Engineer: The target is the WYL domain of PafC from Mycobacterium tuberculosis. The site is mostly a surface of strands, with adjoining loops and an arginine from a helix.

Target sequence: QAPTESPAAAAVRAAVRNSRALTIDYYAASHDTLTTRIVDPIRVLLIGGHSYLEAWSREAEGVRLFRFDRIVDAAELGEPA

Starting minibinder, 74 residues: SEETLKIIREYVDIAFKEIKERGVSIEDYVKIYHIAAEVAKEMEKNGISKDIIELFYDYFHDRLFDLIDEAKKQ

The two are predicted to dock like this:
Amino acid sequence: QAPTESPAAAAVRAAVRNSRALTIDYYAASHDTLTTRIVDPIRVLLIGGHSYLEAWSREAEGVRLFRFDRIVDAAELGEPA
Amino acid sequence: SEETLKIIREYVDIAFKEIKERGVSIEDYVKIYHIAAEVAKEMEKNGISKDIIELFYDYFHDRLFDLIDEAKKQ
């Protein structure tokens, strides 16, 4: 059986494929904070052995990268991007 | 620990000096994170544990977006 990914990672990949807005809970280790963000996914990047979600962050009003192993939870909004 | 944080900060400083020296835009995320990966390889070569290297990426990430947010205010 192929290695299973977390439900959060699966939701992220599906949102990228379907071009759907996504809510993520992201852990920022340097600030020791868990924040919820609404993002519009662009693509998945593999850099240096880490997978990143490239997405427009609605709160930040700009593109951000979110490291997959710091995305604690993710859910599609299911509405227009 | 305080010693661990000093190590992380020194390597994050090195990464951003390299970004500046190469003239890479701080918004060119693919190139930026490749430079971070090069620094992470150097950390590994210097015997720094995987746990500390993972924290390096988190601190690097946070500083990058703090800088981008500062640049947007100018």

How do they meet?

Analyst: All structures and binding outcomes here are computed predictions, not measurements. On binder helix 2, Y29, Y33 and H34 cover a largely hydrophobic target patch of I47, Y52, V63 and L65, which H61 and F65 also reach from helix 3. That helix's E54, D58 and D69 form salt bridges with target R67, R70 and R64 respectively, while its Y59 and D62 meet target S30.

Engineer: Does V30D weaken or strengthen binding to the target?

Analyst: Neither; predicted binding is steady. Valine on helix 2 only grazes target I47, and aspartate grazes L45 and I47. The position seems peripheral enough to tolerate a charge. The starting design remains the running best.

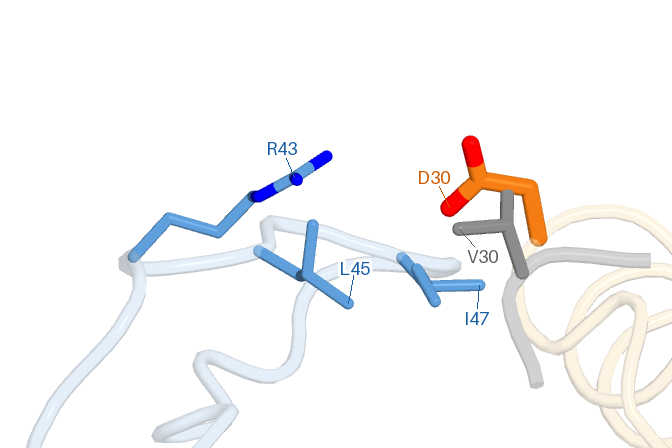
V30D beside target R43, L45 and I47, with the old side chain gray, the new one orange and target residues blue. Here and below, any dashes link polar atoms that lie close in one sampled model; some don't hold up in repeat predictions, and the text doesn't count them.

Engineer: True or false: H34V with E54R makes this a weaker binder.

Analyst: True, it is predicted to be weaker. Binder H34 lies against target I47, and binder E54 pairs with target R67. The variant has no reliable placement, but putting an arginine opposite another plausibly turns attraction into repulsion. Either mutation could be responsible.

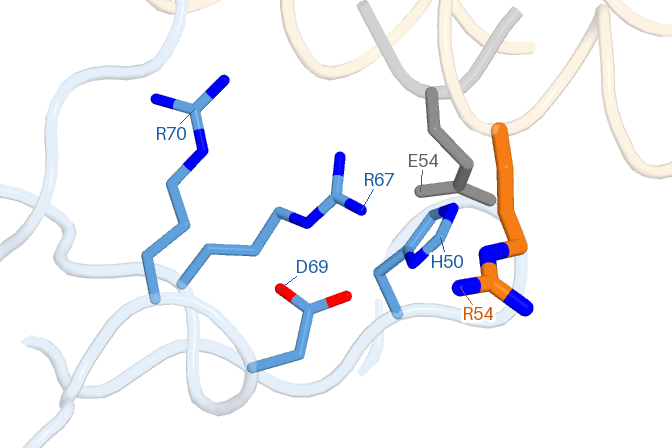
E54R with target H50, R67, D69 and R70.

Engineer: What's the effect of Y29I, A37N and K72N on binding?

Analyst: Negative, as modelled. Binder Y29 covers target V63 and L65, whereas binder A37 and K72 merely brush target G48 and G62. Losing the aromatic ring is a likely cost, though the new contacts are uncertain.

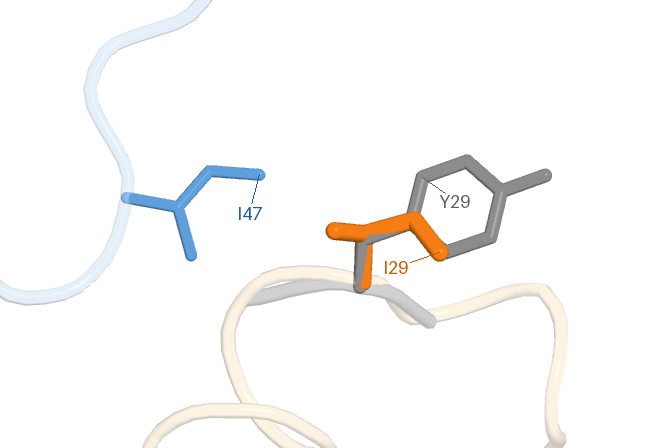
Y29I near target I47, with the old binder laid onto the new pose.

Engineer: What happens to binding if we go with Y29W and D62T?

Analyst: Nothing really; the prediction is roughly unchanged, and neither is kept. Tryptophan might still cover target V63 and L65, and threonine might replace aspartate's hydrogen bond to target S30, but the pose is too doubtful to tell.

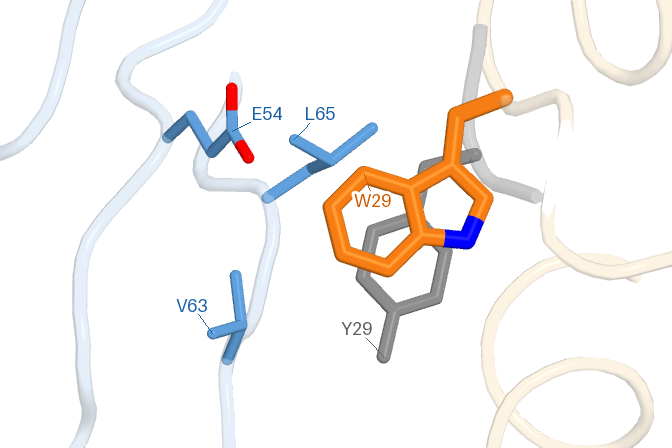
Y29W with target E54, V63 and L65.

Engineer: Characterise the binding outcome of D62E with K72A.

Analyst: Impaired binding is predicted. Glutamate keeps the charge of binder D62, but its extra length may not suit the hydrogen bond to target S30. Alanine also removes a lysine that skims target G62. With no dependable pose, the cause stays open.

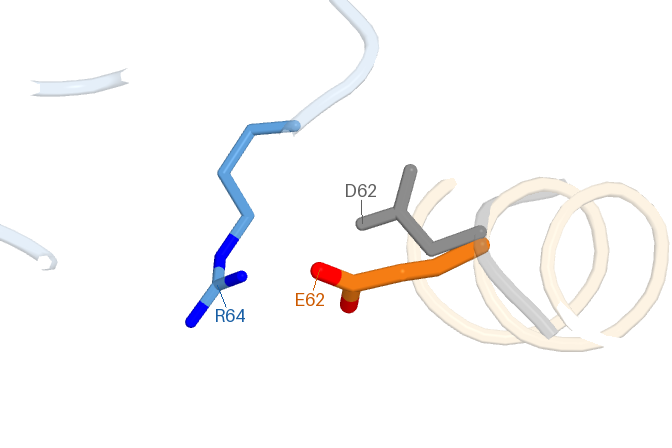
D62E near target R64, with the old binder overlaid on the new pose.

Engineer: Do R22Q, S25P and L55K together weaken or strengthen binding?

Analyst: They strengthen predicted binding, and all three enter the running best. On helix 3, leucine hardly reaches target A29, while lysine rests against it. Binder Y29 gains a hydrogen bond to target E54, and binder D58 gains contact with target A28. Lysine's long, flexible chain may suit this loop edge. Binder positions 22, on helix 1, and 25, in a loop, make no lasting target contact before or after, though proline could stiffen that loop. The credit can't be divided.

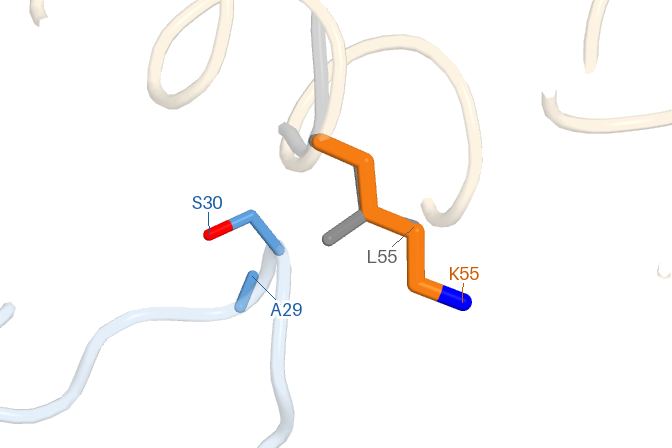
L55K with target A29 and S30, the old binder laid onto the new pose.

Engineer: True or false: adding V12I, H34E and H61M weakens binding.

Analyst: True, predicted binding is far weaker. Binder V12, on helix 1, has no steady target contact, but H34 leans on target I47, and binder H61 hydrogen bonds to the backbone of target L65. Methionine cannot replicate that bond, and glutamate may sit poorly against isoleucine. Both explanations are inferences, since the variant's placement is unresolved.

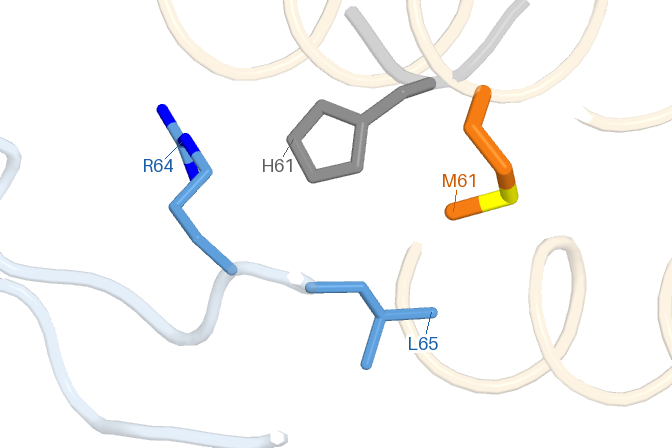
H61M with target R64 and L65.

Engineer: What's the effect of H34V with D58H?

Analyst: Negative, and strongly so in the prediction. In the running best, binder D58 nestles against target A28, A29 and S30, hydrogen bonds to the backbone of the latter two, and forms a salt bridge with R70. A bulkier, mostly neutral histidine is unlikely to do all that. Valine may also cover target I47 less well, but no trustworthy pose emerges.

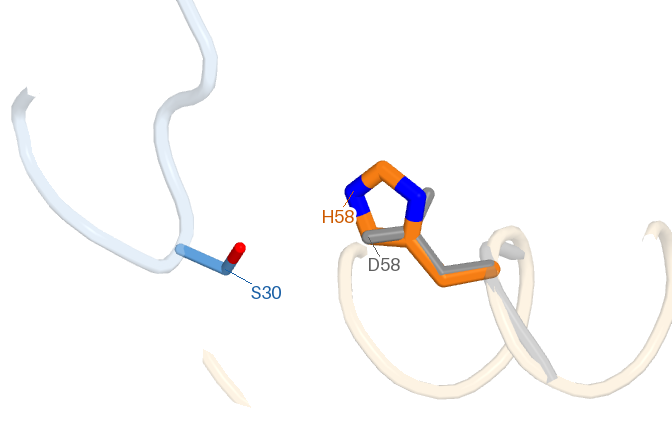
D58H near target S30, with the old binder superimposed on the new pose.

Engineer: What happens if we go with K55E, Y57F and D58H?

Analyst: Modelled binding gets weaker, with the new contacts unclear. The aspartate is lost again, along with the lysine lying against target A29. Binder Y57, which only skims target H50, Y52 and R67, loses its hydroxyl. D58H is a recurring suspect, but it isn't isolated.

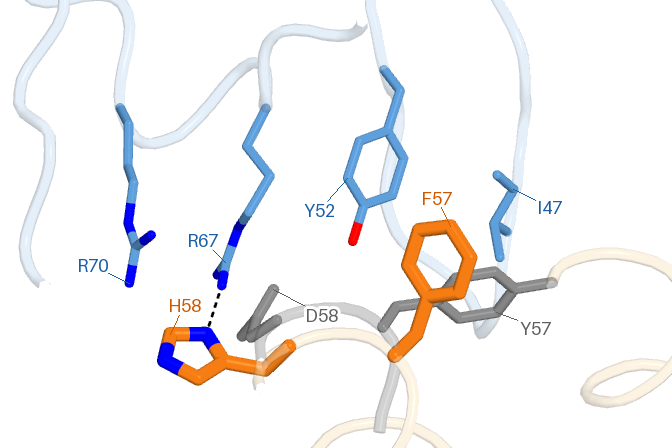
D58H and Y57F with target I47, Y52, R67 and R70, the old binder laid onto the new pose.

Engineer: Characterise the outcome of D58I with Y59S.

Analyst: Severely impaired binding, by prediction. Isoleucine offers no charge for target R70 and no side-chain acceptor for the loop backbone, while serine removes the ring that rests on target S30. The variant can't be placed with confidence, but both mutations plausibly loosen the hold on that loop.

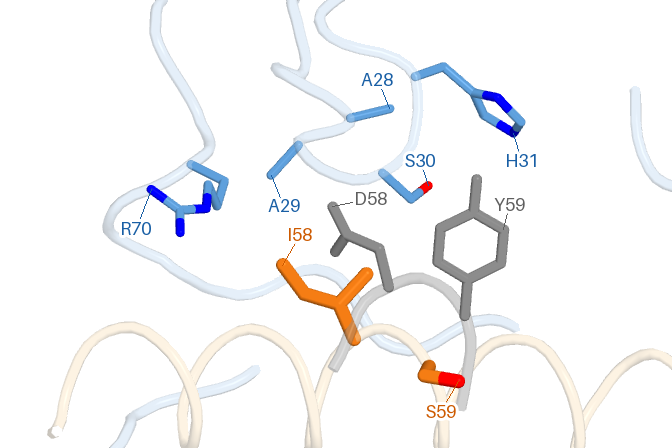
D58I and Y59S with target A28, A29, S30, H31 and R70.

Engineer: Do E54Y and F65Y weaken or strengthen binding?

Analyst: They weaken predicted binding. Binder E54 has salt bridges to target R67 and R70 in the running best. Tyrosine trades these for contact with target H50 and D69, a hydrogen bond to that aspartate and a backbone hydrogen bond with R67. Binder Y65 keeps contact with target R64 but swaps packing against V63 and L65 for a bond to L65's backbone. Binder K55 and D58 also lose some contacts with the target loop, so the new interactions apparently don't repay the losses.

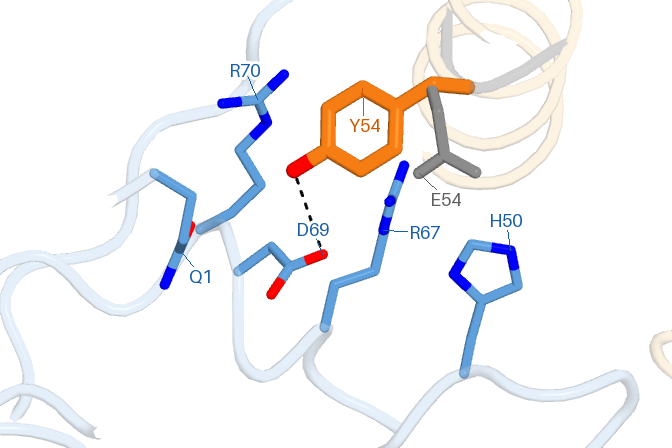
E54Y with target H50, R67, D69 and R70, the old binder overlaid on the new pose.

Engineer: True or false: F65Y alone makes a weaker binder.

Analyst: True, it is computed to be weaker. Tyrosine again bonds to the backbone of target L65 and gives up phenylalanine's hydrophobic contact with V63 and L65. Binder D62 gains hydrogen bonds to target S30 and H31, but binder E54 loses target R70 and binder K55 loses target A29. In this background, accommodating the hydroxyl may shift helix 3.

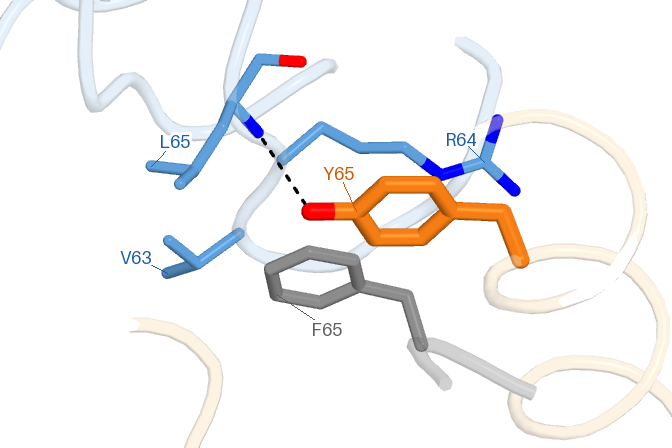
F65Y with target V63, R64 and L65.

Engineer: What's the effect of Y33E, Y57N and F65K?

Analyst: Negative, with a large predicted loss. Binder Y33 sits on target I47, Y52 and L65, and binder F65 on target V63, R64 and L65, while binder Y57 makes only glancing contact. No reliable pose remains. Replacing rings with charges over a hydrophobic patch is probably costly, since charged groups resist leaving water.

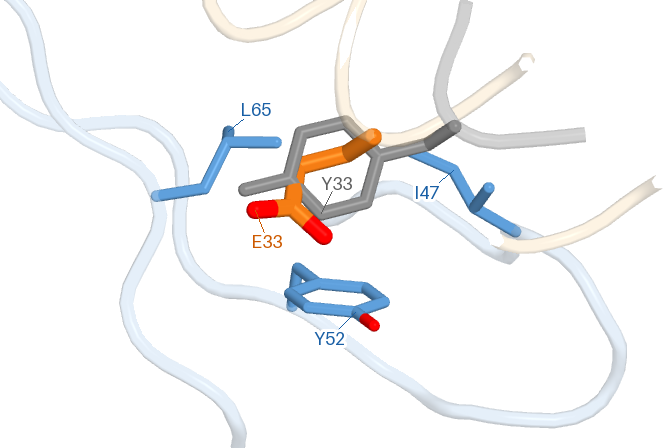
Y33E with target I47, Y52 and L65.

Engineer: What happens to binding with E54Y alone?

Analyst: It gets slightly weaker in the prediction. The salt bridges to target R67 and R70 go, but tyrosine lies against A29 and R70 and hydrogen bonds to R70. Binder Y57 and D62 gain contacts, while K55 and D58 each lose some hold on the target loop. The compensation seems nearly sufficient, but glutamate stays.

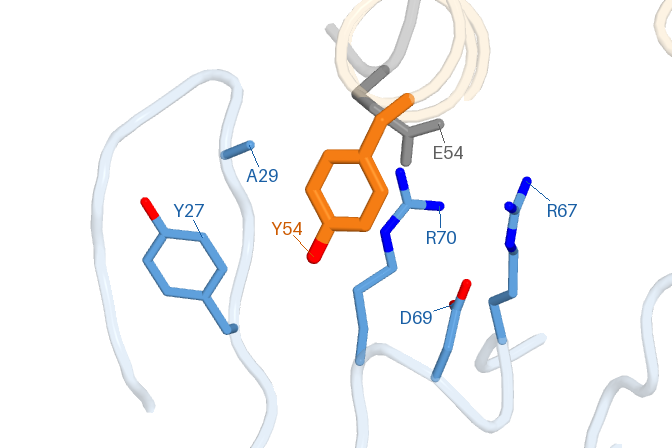
E54Y with target Y27, A29, R67, D69 and R70.

Engineer: Characterise the binding outcome of Y33F.

Analyst: Greatly improved binding is predicted, and this becomes the running best. Both rings touch target I47, Y52 and L65, so the contacts don't explain the gain. One inference is that tyrosine buries a hydroxyl without a good partner, and phenylalanine covers the patch without that cost.

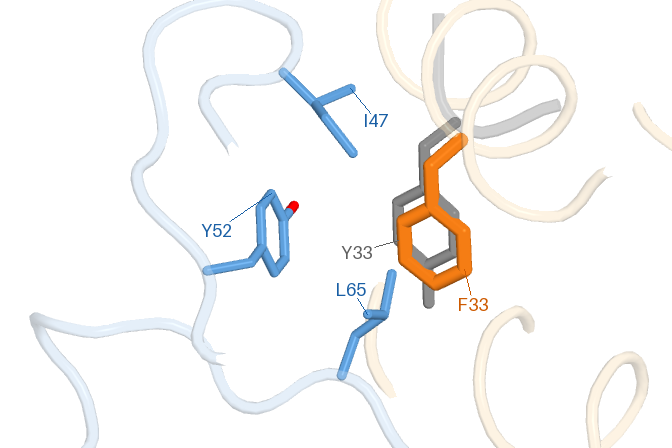
Y33F with target I47, Y52 and L65.

Engineer: Does adding H61E with F65Y weaken or strengthen binding?

Analyst: It strengthens predicted binding, and both are kept. Binder H61 lies against target R64 and L65 and bonds to L65's backbone, whereas glutamate only brushes target Y52 and L65. Binder Y65 again keeps target R64 and exchanges packing on V63 and L65 for a bond to L65's backbone. Since F65Y alone scores as a loss, tyrosine may fit better once histidine vacates that backbone. However, binder F33 is now present too, and H61E is never tried alone.

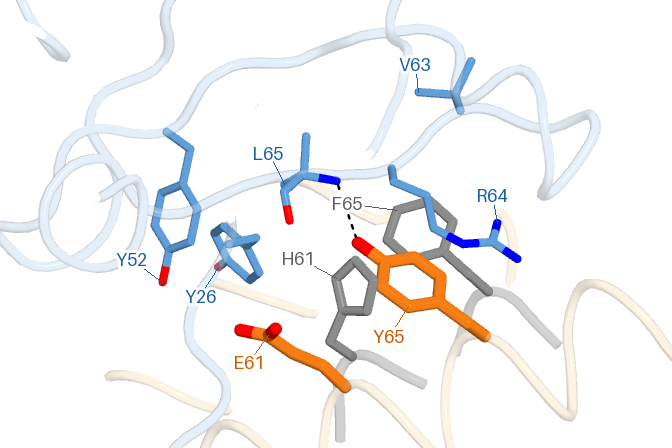
F65Y and H61E with target Y26, Y52, V63, R64 and L65.

Engineer: Which design is best overall?

Analyst: The one carrying R22Q, S25P, Y33F, L55K, H61E and F65Y. It is predicted to bind far better than the start, with a confidently modelled interface.

Final sequence: SEETLKIIREYVDIAFKEIKEQGVPIEDYVKIFHIAAEVAKEMEKNGISKDIIEKFYDYFEDRLYDLIDEAKKQ

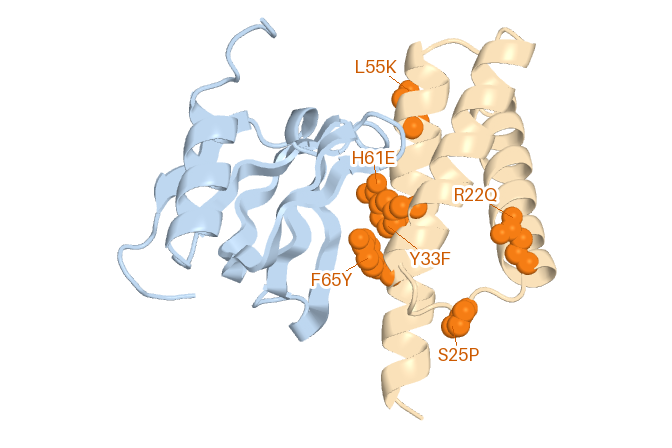
The final complex, with the target pale blue, the binder pale orange and side chains that differ from the start as orange spheres.

Engineer: What does this target want from a binder?

Analyst: The predictions favor rings from helix 2 over the target's hydrophobic strands: phenylalanine at binder position 33 most clearly, supported by H34 and by Y29, which also hydrogen bonds to target E54. On helix 3, they favor acids facing arginines: binder E54 for target R67 and R70, binder D69 for target R64, and the short binder D58 for target R70 and the loop backbone. Binder K55 and Y59 rest against that same loop. At binder position 65 they favor an aromatic, with tyrosine preferred only in the company of the binder's E61 and F33.

They disfavor variants that put charges at binder positions 33, 34 or 65, replace D58, or reverse the charge at 54, although each of those warnings rests on mutations made in combination.